# Antibody Fv swaps against a bacterial plasmid stabilization protein

The target, a bacterial plasmid stabilization protein: MYNLIVKKSVKKDIEDINRDDLQRIADNIRVLKFNPLPPGVKKIKKGKEFYYRLRQGNFRIGYRFDSTEKLIEIIYVRRRSERTYL

The starting Fv, numbered sequentially along its heavy (H:) and light (L:) chains: VH: QVQLQQSGPGLVKPSQTLSLTCTVAGGSVLSSGYFWSWIRQPAGKGLEWIGRISNNGETNYNPSLKSRVTISVDTSKNQFSLRLSSVTAEDTAVYYCARESIDDQHHAILLDVWGKGTTVTVSS VL: AIRMTQSPSSLSASVGDRVTITCQASQDIFNDPNWYQQKPGKAPKLLIYVADYKATGVPSRFSGSGFGTDFTFTISSLQPEDIATYYCQQEIQVLSTFGQGTKLEIK

Modelled complex:
């Protein structure tokens, strides 16, 4: 089972999110303590490093984890951009 | 429907090992979705989580106690147990066994079933 | 370790009063905290989980709220059987920690 660390910038990411969405986001984050690679997670490469991204409704949760130290760091919570063909 | 039945001695001498057992009734110690934990409470004071064991034998211990604590499962008796070595008067407390349930909807860990507690006194 | 700080440490109130107990976490725990009631001489009993959900069979006068670091437990109309010590607990970390407790007495 993993410990959770929340990056300080996440406080700003979530401050305008309504309670119901925050609840669903928190529920998905709690899953990571038991399984850091749940179904539907994507591996995202950023430069020479990578992180994982989980979707919850209109939001994306960015995180990384260390399987040796049993640590998960929540990096961001961001609203999805909606795009249509233009 | 699950009940926890505690047993073990109420008096332990300093430097000895405290040993307590909890029997699971109305369920299985091997059921998925649960942890089996120990919590203690000194007289007139708050609750201190000691540790847990999962259905597959994985343990997590309070770092302040980790060097002295062992939690184990006896599947044949449907029991889980606490051993706390090298006790001092500071280990005098009521000891509770409890079930930690993982909520299906929110994935939170809940102490939803508790034993009645065992008063343990560490005295010469 | 995450510290859980409860306020007040004790309080005395009359039957029918609204009672409020607060719990502050030393770091962000989202809506993690659970609340337990411990009557004298008894084991704790789960009342509230995930900050604001009632456990099965818990009377409607009990409620919880909060997100982040600041959490509130409320008894809307205090009853004589509510004499107890109340604890908040975080489970967001592997090491679970409890608040120091709030002892509630009836005037």
């Amino acid at each position: 089972m993993y410990n959770l660390i929340v990056k300080k910038s996440v406080k700003k990411d979530i401050e305008d999110i309504n309670r119901d969405d925050l609840q669903r986001i928190a529920d998905n984050i709690r899953v990571l303590k038991f399984n850091p690679l749940p179904p539907g997670v994507k591996k995202i490469k950023k430069g020479k490093e990578f992180y994982y991204r989980l979707r919850q409704g209109n939001f994306r949760i960015g995180y990384r984890f260390d399987s040796t130290e049993k640590l998960i760091e929540i990096i961001y919570v961001r609203r999805r951009s909606e795009r249509t063909y233009l | 429907q699950v009940q926890l039945q505690q047993s073990g001695p109420g008096l332990v001498k300093p430097s000895q090992t405290l040993s307590l057992t909890c029997t699971v009734a109305g369920g299985s110690v091997l059921s998925s979705g649960y942890f089996w934990s120990w919590i203690r409470q000194p007289a007139g004071k708050g609750l201190e989580w000691i540790g847990r064991i999962s259905n597959n034998g994985e343990t997590n211990y309070n770092p302040s106690l980790k060097s002295r604590v062992t939690i184990s499962v006896d599947t044949s008796k449907n029991q889980f147990s606490l051993r706390l070595s090298s006790v001092t008067a500071e280990d005098t407390a009521v000891y509770y066994c409890a079930r930690e349930s993982i909520d299906d909807q929110h994935h939170a860990i809940l102490l939803d079933v508790w034993g009645k507690g065992t008063t343990v006194t560490v005295s010469s | 370790a995450i510290r859980m700080t409860q306020s007040p440490s004790s309080l005395s109130a009359s039957v029918g009063d609204r009672v409020t107990i607060t719990c502050q976490a030393s770091q962000d725990i989202f809506n993690d905290p659970n609340w337990y009631q411990q009557k004298p001489g008894k084991a704790p009993k789960l009342l509230i989980y995930v900050a604001d959900y009632k456990a099965t069979g818990v009377p409607s006068r009990f409620s919880g709220s909060g997100f982040g670091t600041d959490f509130t437990f409320t008894i809307s109309s205090l009853q004589p059987e509510d004499i107890a010590t109340y604890y908040c607990q975080q489970e967001i970390q592997v090491l679970s920690t409890f608040g120091q407790g709030t002892k509630l007495e009836i005037k």

All structures and binding effects here are computed predictions, not measurements.

## L:Tyr53 to Lys, L:Ile92 to Gln, L:Val94 to Ile

There is reason to expect that these swaps strengthen binding over the starting design. L:Lys53 hydrogen-bonds to target Gln23, where tyrosine only packed, and L:Gln92 keeps the contact with target Leu4. The larger L:Ile94 adds target Tyr2 to valine's Met1 and Asn3 contacts. Either gain could help, but neither is isolated. This mutant becomes the reference, the design on which further swaps are made.

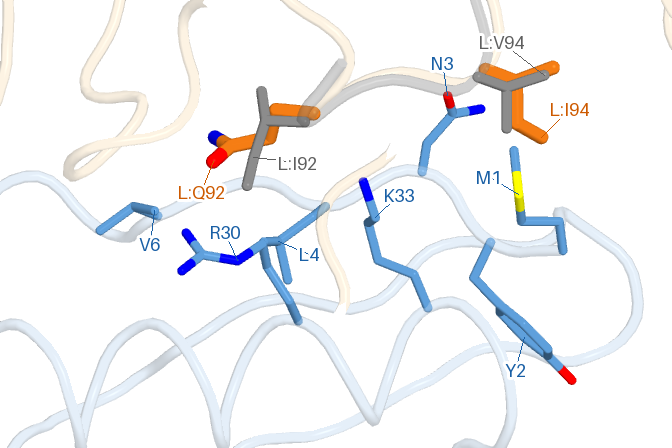
L:Val94 to Ile and L:Ile92 to Gln near target Met1 through Leu4, with old side chains gray, new ones orange and target residues blue. In every panel, a dashed line is a polar contact in that particular model; the description keeps to bonds found in a majority of the models.

## H:Ile102 to Pro, L:Asn31 to Leu, L:Ile94 to Val

With these swaps included, the binder is predicted to underperform the reference. H:Pro102 loses isoleucine's packing against target Phe34, and L:Val94 gives up target Tyr2. L:Leu31 packs broadly, including against target Ala26 and Ile29, but cannot make asparagine's hydrogen bond to target Arg30. The new packing apparently fails to cover these losses.

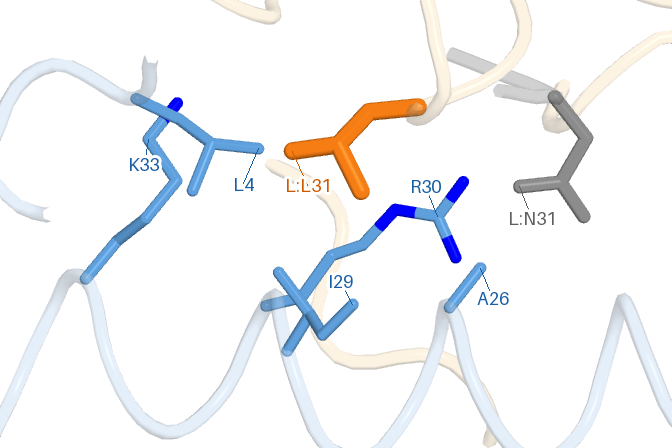
L:Asn31 to Leu near target Ala26, Ile29 and Arg30, with the old binder overlaid on the new pose.

## H:His107 to Ile, L:Ile94 to Met

Relative to the reference, this pair seems in the model to strongly disfavor complex formation. H:Ile107 keeps histidine's contacts with target Arg30 and Val31 and adds Phe34, while L:Met94 loses target Tyr2. These modest changes do not explain so large a drop.

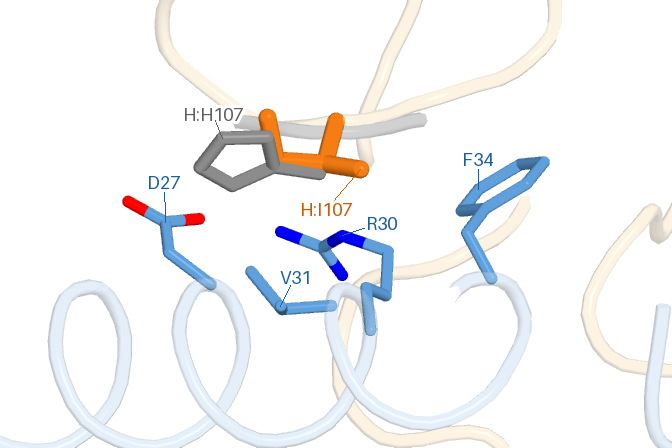
H:His107 to Ile beside target Arg30, Val31 and Phe34.

## L:Gln27 to Phe, L:Asp32 to Asn, L:Gln93 to Asp

This mutant is predicted to be less able to bind. L:Gln93 lies against target Asn3 and hydrogen-bonds to the Leu4 backbone. Aspartate, shorter and lacking a side-chain donor, loses that bond and only grazes Asn3. This is a plausible cause, since the other swapped residues scarcely meet the target.

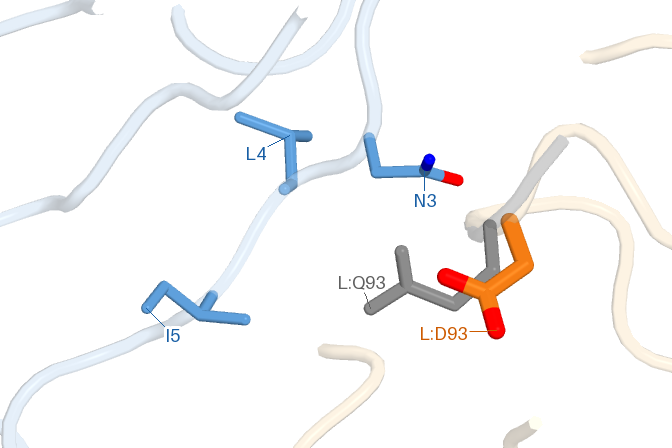
L:Gln93 to Asp beside target Asn3, Leu4 and Ile5.

## H:Gln105 to Leu, L:Asn31 to Gln

Weaker binding is expected from these swaps. L:Gln31 retains an amide but rests against target Gln23 instead of bonding to Arg30, suggesting that side-chain length matters here. H:105 only brushes target Asp27 in either form.

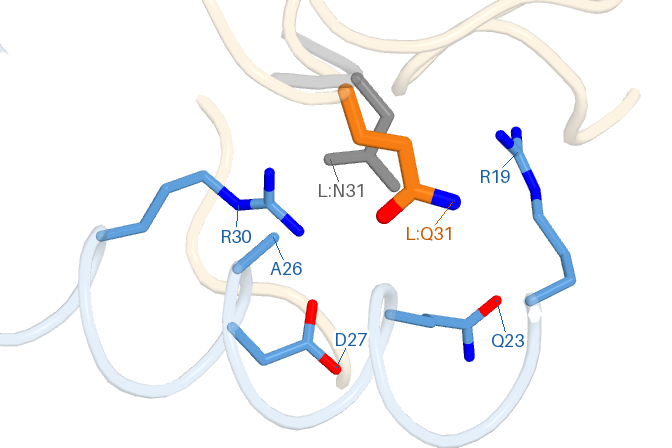
L:Asn31 to Gln near target Gln23 and Arg30.

## H:Phe35 to Gly, H:Ile102 to Phe

A binder carrying this pair is predicted to trail the reference. Glycine removes the H:35 ring that covers target Met1 and Phe34, while H:Phe102 meets Phe34 as isoleucine does. Lost hydrophobic packing may outweigh the hydrogen bonds gained elsewhere.

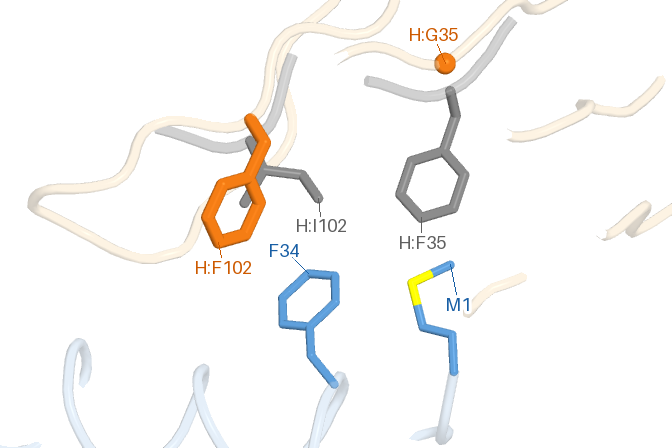
H:Ile102 to Phe and H:Phe35 to Gly beside target Met1 and Phe34.

## H:Gln105 to Tyr, L:Asn31 to Tyr

Compared with the reference, these tyrosines are computed to disfavor the complex. L:Tyr31 bonds to the backbone of target Leu4 instead of to Arg30, and L:Ile29 now meets target Val10, Lys11 and Ile14. The bulky ring may force a different pose. H:105 stays peripheral.

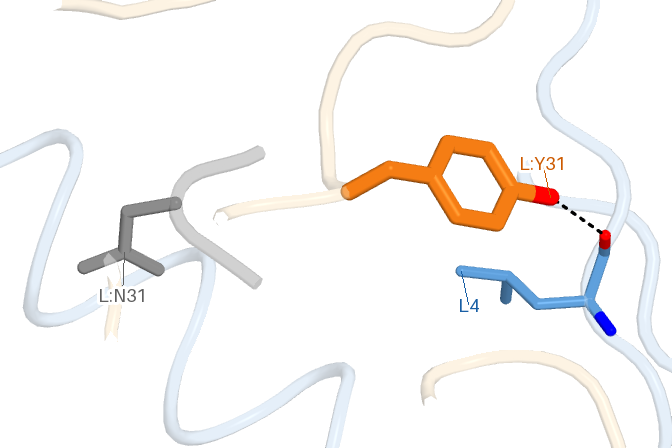
L:Asn31 to Tyr near target Leu4, with the old binder overlaid on the new pose.

## L:Lys53 to His, L:Gln92 to Ile

These swaps are modelled as leaving the Fv less able to bind. L:His53 loses lysine's hydrogen bond to target Gln23, perhaps through shorter reach, while L:Ile92 preserves packing against target Leu4. However, H:His106 gains its own bond to Gln23, so the contacts give no clear explanation.

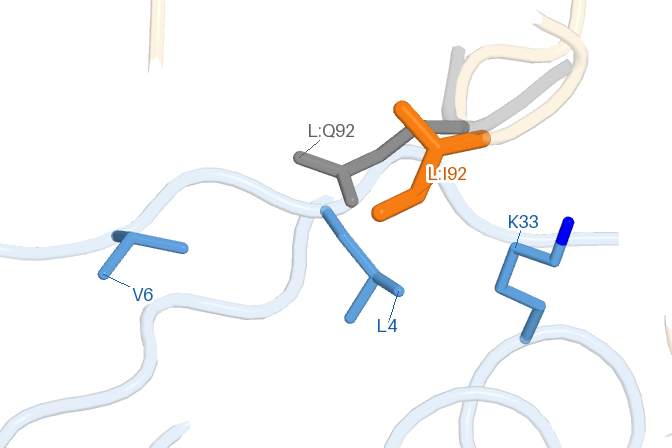
L:Gln92 to Ile near target Leu4, Val6 and Lys33.

## H:His106 to Asn, L:Gln27 to Leu, L:Glu91 to Asp

There is reason to expect weaker binding here. H:Asn106 keeps the backbone hydrogen bond to target Arg30 but loses histidine's packing against Gln23 and Asp27 and its bond to Asp27. The missing ring probably matters, since L:27 is marginal and L:Asp91 retains the backbone bond to target Lys33.

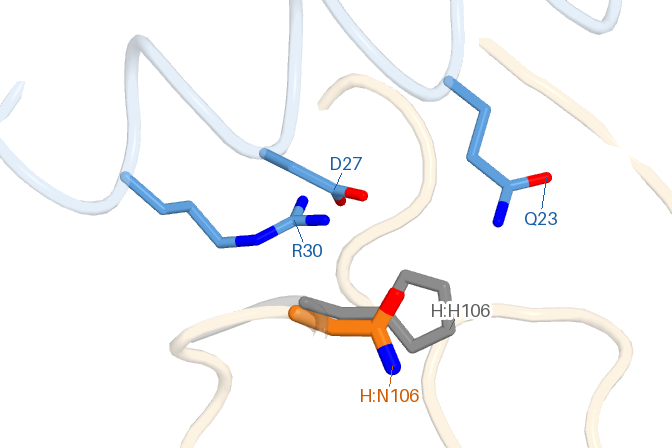
H:His106 to Asn beside target Gln23, Asp27 and Arg30.

## H:Arg52 to Leu, L:Ile94 to Asn

With both swaps present, the binder is predicted to fall far behind the reference. L:Asn94 gains a hydrogen bond to the backbone of target Met1 but loses Tyr2. H:52 only skims Met1 before and after. Burying a polar amide may be costly, though the contacts hardly account for the size of the effect.

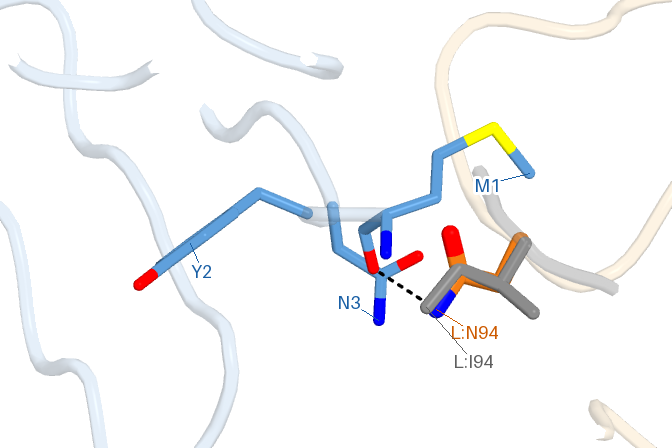
L:Ile94 to Asn beside target Met1, Tyr2 and Asn3.

## H:Ile102 to Leu, L:Phe30 to Leu

Relative to the reference, these leucines are predicted to favor complex formation. Each keeps its predecessor's partners: target Phe34 for H:Leu102, and target Val6, Ala26 and Ile29 for L:Leu30. Elsewhere, L:Gln92 gains a backbone hydrogen bond to target Lys33, and H:Phe35 leaves target Phe34. Leucine may fit these hydrophobic surfaces better, but neither swap can be credited alone. Both carry forward into the new reference.

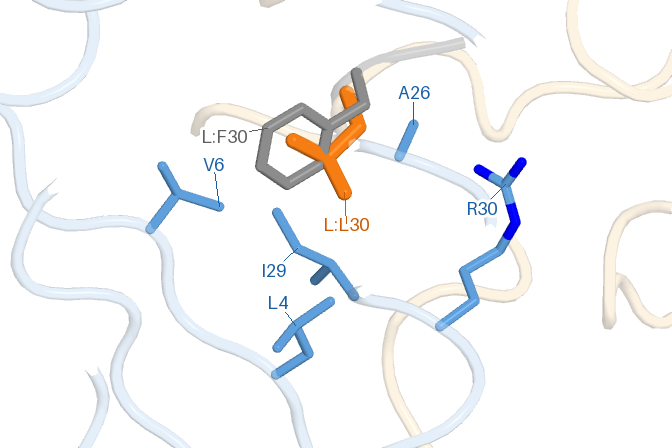
L:Phe30 to Leu beside target Val6, Ala26 and Ile29.

## H:His107 to Gly, L:Asp32 to Glu

This mutant is expected to be much less able to bind. Glycine loses histidine's packing against target Arg30 and Val31, and neighboring H:His106 stops packing against target Gln23, possibly because the loop loosens. L:32 remains barely in contact.

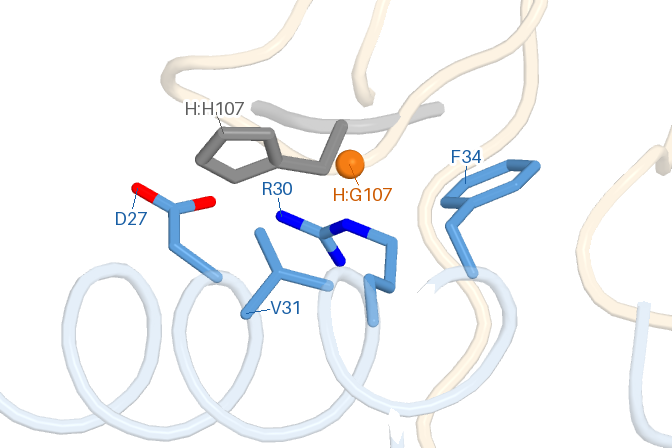
H:His107 to Gly beside target Arg30 and Val31.

## H:Leu102 to Val, L:Leu30 to Asn, L:Asp32 to Arg

Far weaker binding is expected from this combination. No reliable pose emerges, so the new contacts are unknown. In the reference pose, L:Asn30 would face a hydrophobic patch and L:Arg32 would bring positive charge near target Arg30, both plausible penalties.

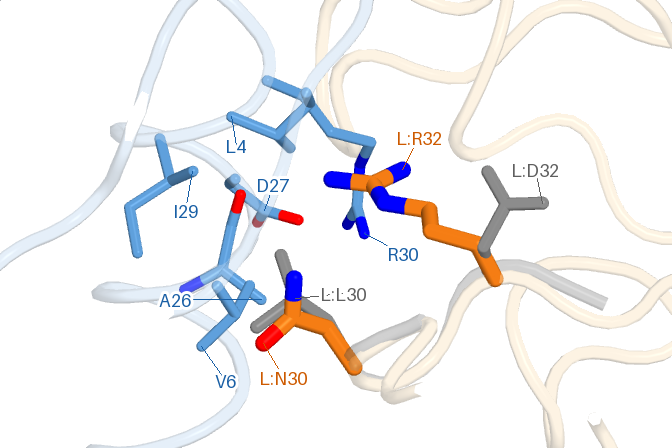
L:Leu30 to Asn and L:Asp32 to Arg, overlaid on the reference pose near target Val6, Ile29 and Arg30.

## H:Phe35 to Ile, H:His107 to Pro, L:Leu30 to Val

Carrying these swaps, the binder is predicted to greatly underperform the reference. H:Ile35 loses target Met1, and the shorter L:Val30 loses target Val6 and Ile29. H:Pro107 makes a backbone bond to target Arg30, but H:His106 loses its own, suggesting that proline reshapes the loop.

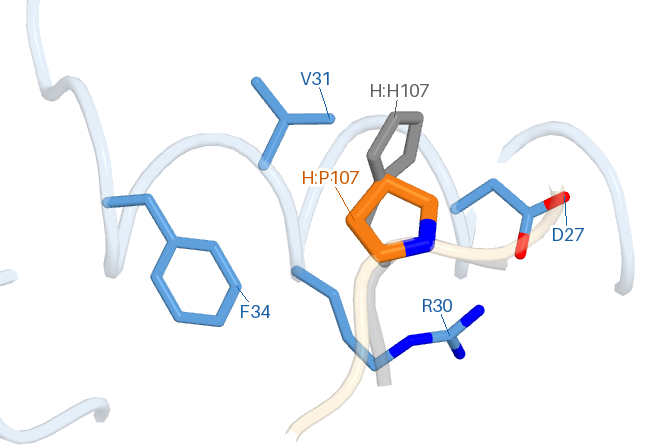
H:His107 to Pro beside target Arg30, Val31 and Phe34.

## H:Ala108 to Leu, L:Asn31 to Val

Against the reference, this pair is modelled as strongly disfavoring the complex. Both new side chains lie against target Arg30, which H:Ala108 only grazed. Valine cannot make asparagine's hydrogen bonds to target Gln23 and Arg30, and nonpolar contact appears a poor substitute.

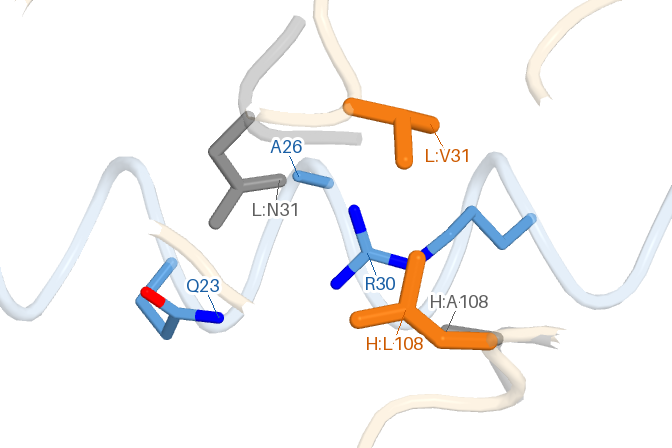
L:Asn31 to Val and H:Ala108 to Leu near target Gln23, Ala26 and Arg30.

## The final design and what the target wants

The best predicted binder combines H:Ile102 to Leu, L:Phe30 to Leu, L:Tyr53 to Lys, L:Ile92 to Gln and L:Val94 to Ile: VH: QVQLQQSGPGLVKPSQTLSLTCTVAGGSVLSSGYFWSWIRQPAGKGLEWIGRISNNGETNYNPSLKSRVTISVDTSKNQFSLRLSSVTAEDTAVYYCARESLDDQHHAILLDVWGKGTTVTVSS VL: AIRMTQSPSSLSASVGDRVTITCQASQDILNDPNWYQQKPGKAPKLLIYVADKKATGVPSRFSGSGFGTDFTFTISSLQPEDIATYYCQQEQQILSTFGQGTKLEIK

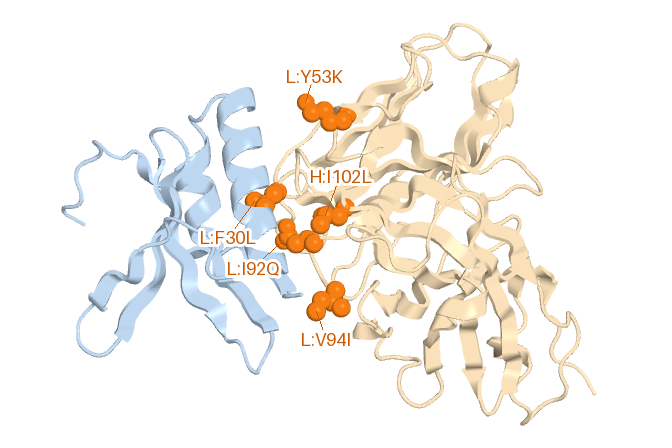
The final complex, with the target pale blue, the binder pale orange and side chains changed from the start as orange spheres.

Because swaps come in groups, preferences at single positions are inferences. The predictions favor hydrophobic side chains at L:Leu30 against target Val6, Ala26 and Ile29, and at H:Phe35, H:Leu102 and H:Ile109 around target Met1 and Phe34. Along the target's N-terminus, they favor branched L:Ile94 for packing and the amides of L:Gln92 and L:Gln93 for bonding to the Leu4 backbone.

On the target helix, around Gln23, Asp27 and Arg30, they favor the short amide of L:Asn31 and the rings of H:His106 and H:His107. Every mutant replacing one of these fares worse, and far worse for H:His107. The predictions argue against trading those residues for extra nonpolar contact, cutting interface rings to glycine, putting proline in the heavy-chain CDR3, or making L:30 or L:94 polar.